# Mutating a minibinder against a Blautia PPM-type phosphatase

The starting design is a 76-residue minibinder with a short strand followed by two helices. It lies against a PPM-type phosphatase domain-containing protein from Blautia, whose sequence here may cover just one domain.

Target: MIHVRSFRTAGKCHGFDISRCQDQIRILSDATQTTIVLCDGAGSSPYGGIAASVTASILARNLHSNFEQYLHNALPDIKMQLTRTINNELKKMAKEMQIAPRLLATTILAISMDKNGRFIGVHLGDGCILWNINSSDRLQTVSSPQSGNTPNSTYLTMNCPLFYYLRFYRWTKPGARRIILLSDGMNSLNAPLTSGIFSVQNQDLLNQKMINTRNFDDMSYVLCELDAPCSRQ

Starting design: DIEVYGPGYTSDDPQVNLRYLAGAMEGYLDLIEFLEDELESGMAEDPEEVKAEIKDLKKEYREIEKAYKKLEKELS

The structures are models, so every effect on binding described here is computed rather than measured.

The binder's strand pairs with the target's through backbone hydrogen bonds to F168 and R170. Its first helix runs past the target's L75, P76, K79 and M80, crosses P161, F163 and Y164, and ends near A100 and R102. Salt bridges link binder R19, E26 and E33 to target D77, R84 and K91, and the second helix adds one from binder E53 to target R102.

## N to M at position 17

Changing N to M at position 17 is predicted to be neutral. Neither side chain at this spot in the first helix keeps in touch with the target, so the more hydrophobic methionine has no target surface to bury. The mutation is not kept.

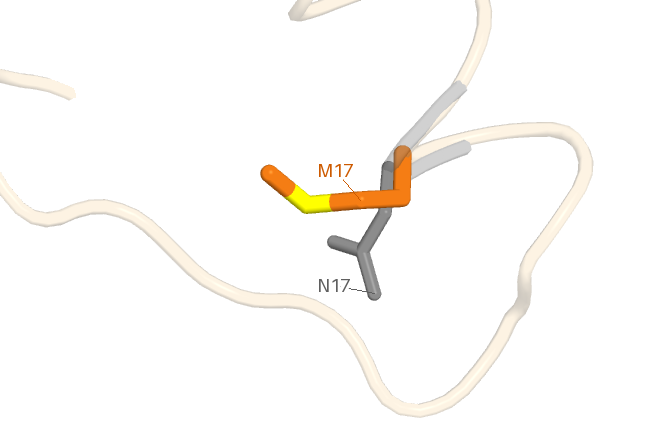
N to M at position 17, with no target residue near enough to draw; close-ups show the old side chain in gray, the new in orange and target residues in blue. Throughout, dashed lines are the polar contacts of just the one model drawn; the text goes by what most predictions agree on, which may be fewer bonds.

## I to M at position 2

The prediction for I to M at position 2 is also neutral. Just before the binder's strand, isoleucine nestles among the target's F119, W131, V142 and Y169. Methionine keeps these partners and reaches W171 too. The largely aromatic patch seems to accept either hydrophobic side chain, and I2 stays.

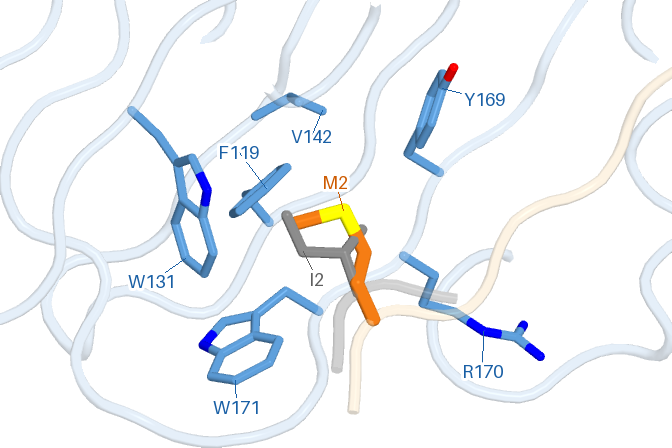
I to M at position 2, with target F119, W131, V142, Y169, R170 and W171.

## E to D at position 26 and D to L at position 56

Together, E to D at position 26 and D to L at position 56 are predicted to make no real difference. Binder E26 rests against target M80 and forms a salt bridge with R84, while the shorter aspartate only grazes them. Position 56, in the second helix, stays clear of the target.

Elsewhere, binder L57 gains contact with target P161, while the E33 bridge to K91 and the L31 contact with N159 disappear. These salt bridges appear dispensable here, and the starting design remains the best design so far.

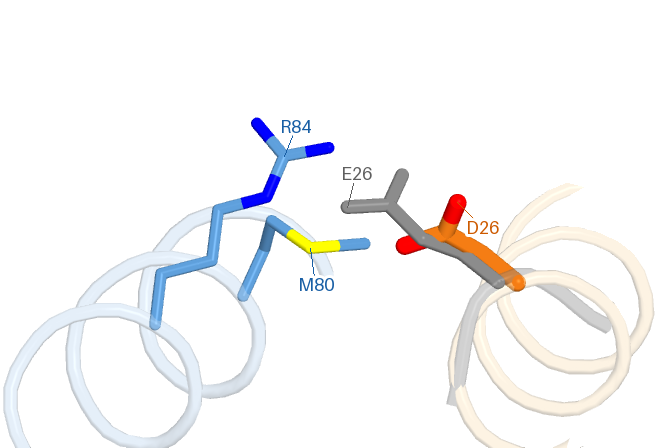
E to D at position 26, with target M80 and R84.

## G to L at position 27 and L to W at position 35

The mutant with G to L at position 27 and L to W at position 35 is predicted to be strongly deleterious. In the first helix, G27 sits just within reach of target P161 and F163, and L35 leans against target R102. The mutant cannot be placed reliably on the target, so there are no new contacts to read.

Both mutations add bulk, and a leucine may not fit where glycine lets the helix approach closely. The tryptophan could equally be responsible. Neither is kept.

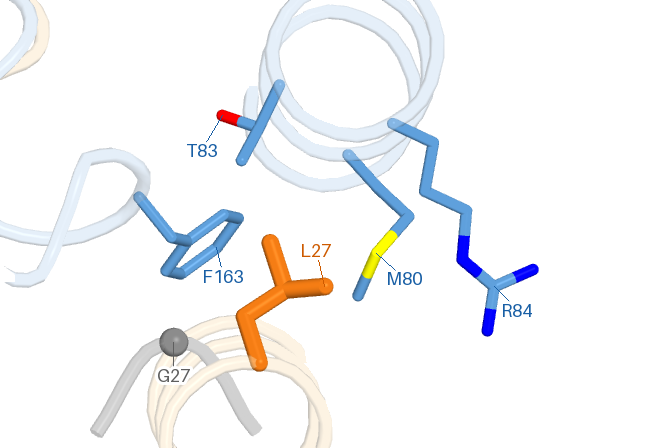
G to L at position 27, with target M80, T83, R84 and F163.

## G to A at position 23 and D to K at position 37

Pairing G to A at position 23 with D to K at position 37 is predicted to be deleterious. Both lie in the first helix. G23 skims target M80 and F163, and alanine makes firmer contact with F163. D37 is marginally in touch with target K91, whereas lysine does not engage the target.

Binder L57 and I64 gain contacts with target P161 and Y164, but E26 leaves M80, L31 leaves N159 and E33 loses its bridge to K91. A positive charge near K91 may be unfavorable, though the two mutations cannot be separated. Both are dropped.

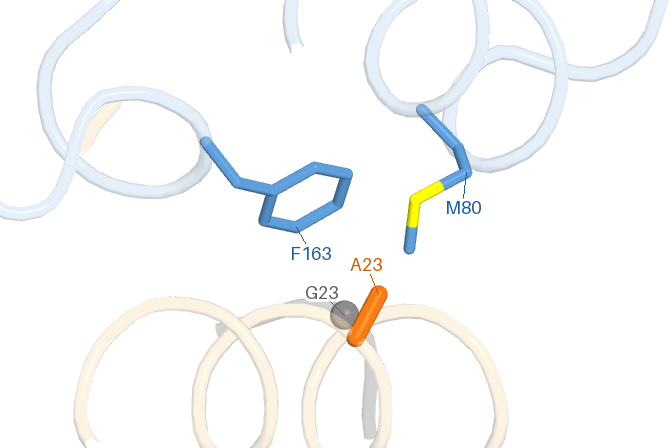
G to A at position 23, with target M80 and F163.

## G to L at position 8

G to L at position 8 is predicted to be neutral. In the loop after the strand, leucine brushes target Y164 as lightly as glycine does, so the added hydrophobic surface finds little use. Binder Y20 trades target Y164 for P76. The starting design stands.

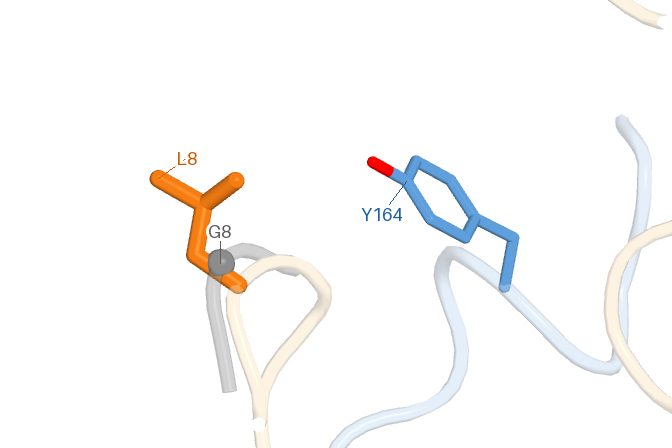
G to L at position 8, with target Y164.

## E to P at position 26 and Y to M at position 28

A strongly deleterious effect is predicted for E to P at position 26 combined with Y to M at position 28. Proline gives up the glutamate's contacts with target M80 and R84. Methionine preserves the tyrosine's contact with target P161 and adds Y164. Binder Y20 and E60 gain hydrogen bonds, while contacts with target K91, Q98 and N159 are lost.

Since the D26 mutant also lacks the R84 bridge and is neutral, that loss is an unlikely explanation. Proline has no backbone NH and may distort the first helix, although M28 could contribute. The pair is discarded.

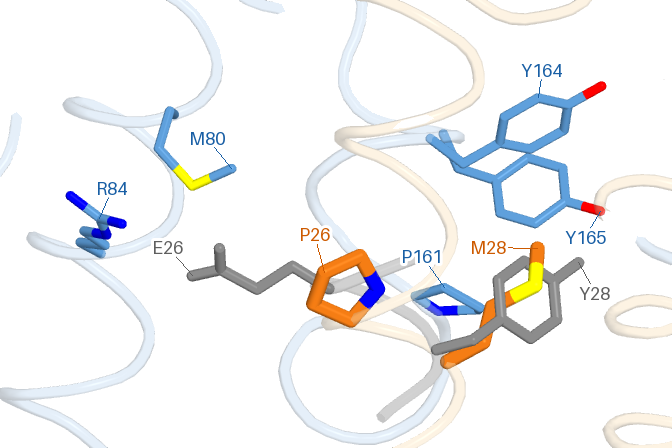
Y to M at position 28 and E to P at position 26, with target M80, R84, P161, Y164 and Y165.

## G to M at position 6 and L to H at position 31

G to M at position 6 with L to H at position 31 is predicted to be beneficial. Just after the strand, G6 only skirts target K79, Y164, L166 and R167, while methionine settles against R167. In the first helix, histidine takes over leucine's contacts with target N159, C160 and P161. Its ring can also form hydrogen bonds, which may suit a loop with accessible backbone.

Binder L57 and I64 pick up target P161 and Y164, while Y20 leaves Y164, and E33 and F34 leave K91. Neither mutation can take sole credit, and both enter the new best design so far.

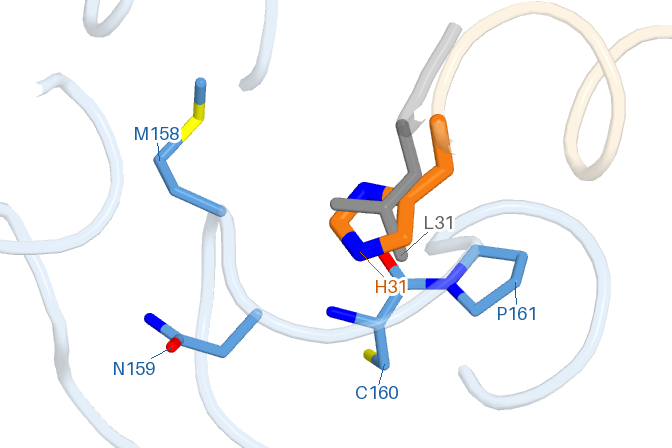
L to H at position 31, with target M158, N159, C160 and P161.

## E to K at position 49 and E to L at position 53

No appreciable change is predicted for E to K at position 49 with E to L at position 53, both in the second helix. Position 49 remains away from the target. L53 only grazes target R102, giving up the glutamate's salt bridge, and binder I64 loses target Y164. That bridge seems to matter little in this setting, and the pair is not kept.

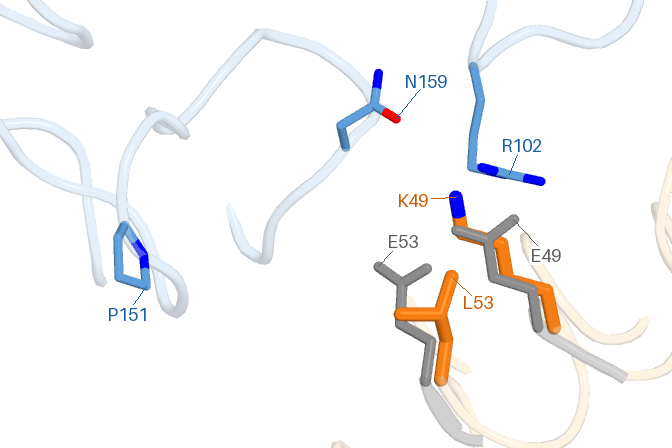
E to L at position 53 and E to K at position 49, with target R102, P151 and N159.

## F to Q at position 34

On its own, F to Q at position 34 is predicted to be beneficial. In the best design so far, this first-helix phenylalanine lies against target P101, R102 and M158. Glutamine retains P101 and hydrogen-bonds to the backbone of M158. Nearby, binder D30 gains a salt bridge with target K91, and E38 gains contact with A100 and P101.

The likely lesson is that an amide satisfying a backbone group suits this partly polar site better than an aromatic ring. Q34 is carried forward.

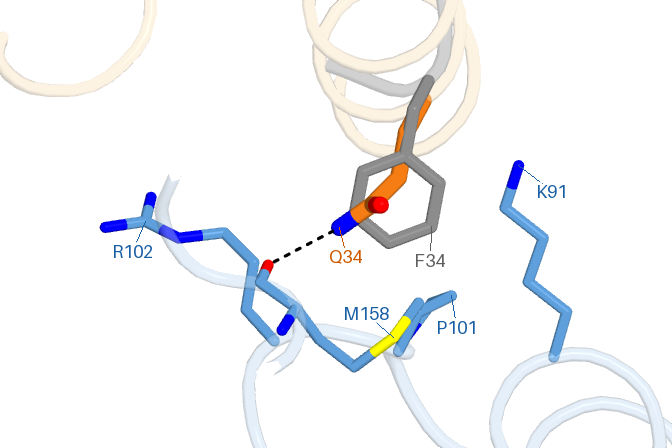
F to Q at position 34, with target K91, P101, R102 and M158.

## I to M at position 2, alongside M6, H31 and Q34

In this background, I to M at position 2 is again predicted to be neutral. Methionine keeps target F119, W131, V142 and Y169 and adds W171, but isoleucine apparently fills the patch well enough. I2 stays.

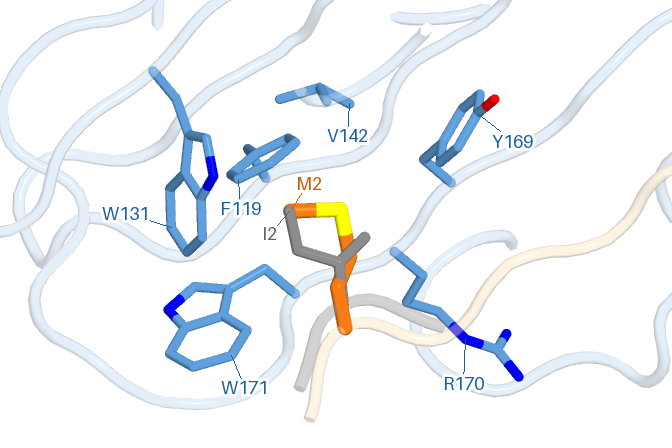
I to M at position 2, with target F119, W131, V142, Y169, R170 and W171.

## A to N at position 24

For A to N at position 24, the predicted effect is neutral. From the first helix, alanine contacts target F163, and asparagine extends to Y164 as well. The amide gains no hydrogen bond to the target, which may explain why the extra reach brings no advantage. A24 is retained.

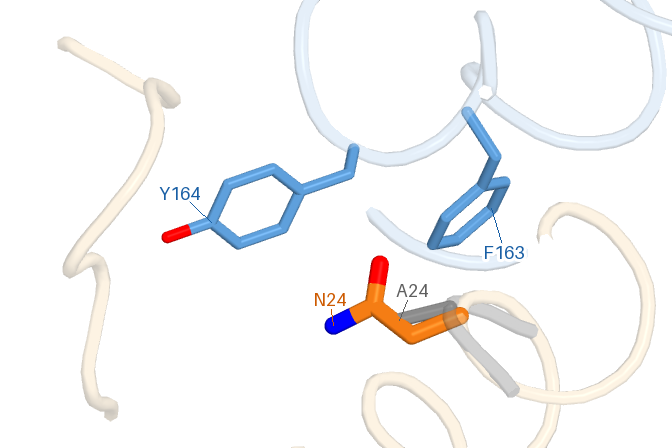
A to N at position 24, with target F163 and Y164.

## Y to F at position 5

Y to F at position 5 is predicted to be neutral. In the strand, tyrosine contacts target L75, F168 and R170 and hydrogen-bonds to R170. Phenylalanine loses R170 but keeps the others, including the backbone pairing with F168. The hydroxyl therefore seems unnecessary, and the best design so far is unchanged.

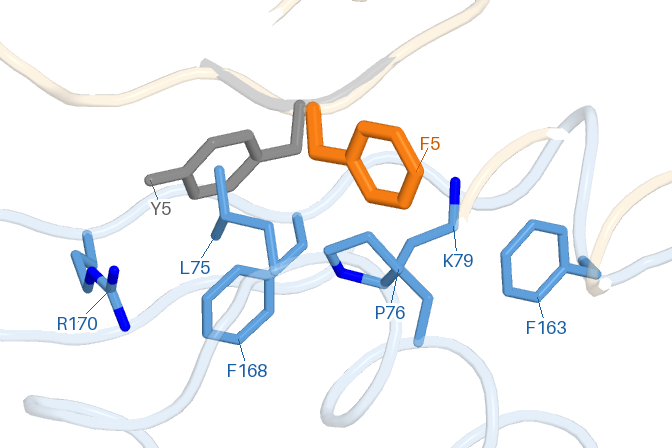
Y to F at position 5, with target L75, P76, K79, F163, F168 and R170.

## Y to A at position 5

Y to A at position 5 is predicted to be beneficial. Alanine gives up the ring's contacts with target F168 and R170, yet keeps L75 and the backbone pairing with F168. It now touches target K79, which also hydrogen-bonds to its backbone. Binder Y20 shifts from target L75 to P76.

Because phenylalanine is neutral, the gain probably comes from removing the ring, which may let K79 reach the strand. This mutant becomes the best design so far.

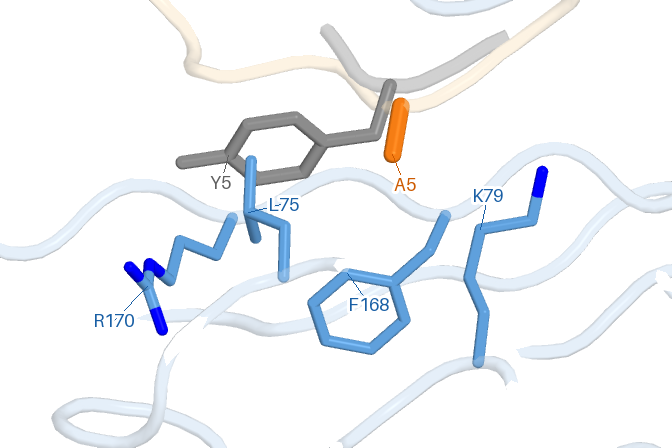
Y to A at position 5, with target L75, K79, F168 and R170.

## M to G at position 6 and G to Y at position 23

The combination of M to G at position 6 and G to Y at position 23 is predicted to be neutral. Restoring glycine reduces the contact with target R167 to a light touch. Y23 spreads over target P76, D77, M80 and F163 and hydrogen-bonds to D77, while binder R19 loses P76.

Position 23 evidently has room for a large residue, so simple crowding is unlikely to explain the earlier A23 mutant. A gain here might offset a loss at position 6, or both may matter little. Neither mutation is adopted.

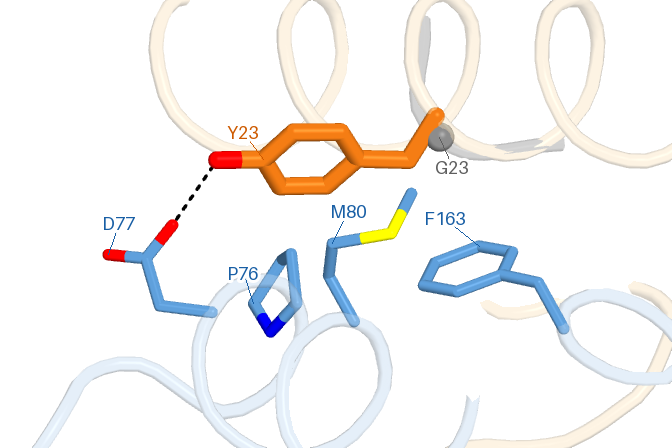
G to Y at position 23, with target P76, D77, M80 and F163.

## L to I at position 57

L to I at position 57 is predicted to leave binding essentially unchanged. Either isomer gives the second helix a hydrophobic contact with target P161. Binder E60 gains a hydrogen bond to target Y165, while H31 loses one to the backbone of C160, possibly an even trade. L57 stays.

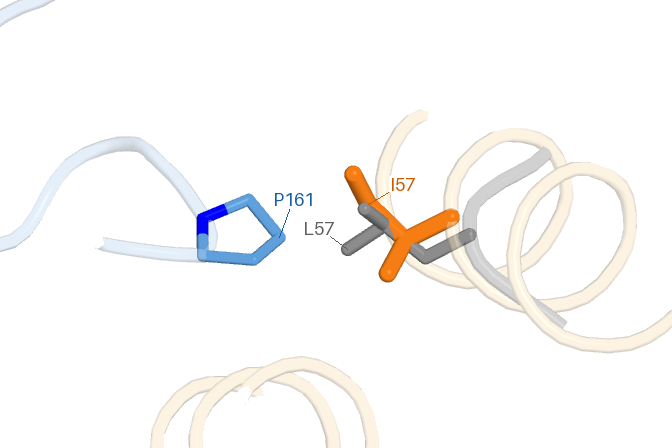
L to I at position 57, with target P161.

## The final design

The best design overall carries Y to A at position 5, G to M at position 6, L to H at position 31 and F to Q at position 34. Its predicted binding is far better than that of the starting design, and its interface is modeled with confidence.

Final design: DIEVAMPGYTSDDPQVNLRYLAGAMEGYLDHIEQLEDELESGMAEDPEEVKAEIKDLKKEYREIEKAYKKLEKELS

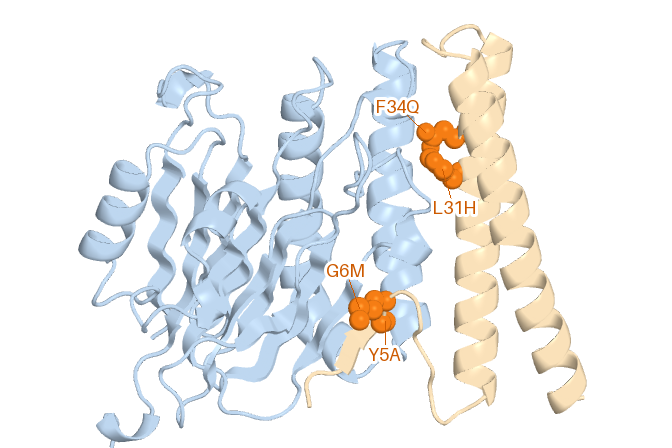
The final complex, with the target in pale blue, the binder in pale orange and side chains that differ from the start as orange spheres.

## What this target wants from a binder

The predictions favor a strand whose backbone pairs with target F168 and R170 through binder positions 5 and 3. Position 2 suits isoleucine or methionine in the aromatic patch, and position 5 prefers alanine to a ring, leaving its backbone available to target K79.

Along the first helix, the favored design places Y20, A24 and Y28 over the target's P76, K79, P161, F163 and Y164, with L57 supporting from the second helix. Farther along, it uses polar side chains to bond with target backbone: H31 to C160, Q34 to M158 and E38 to R102. The evidence is clearest for Q34, since H31 arrives together with M6.

The salt bridges from positions 26 and 53 look replaceable, and hydrophobic residues that miss the target bring no predicted gain. The predictions argue against proline at 26 with methionine at 28, added bulk at both 27 and 35, and alanine at 23 with lysine at 37, though each warning applies to the pair.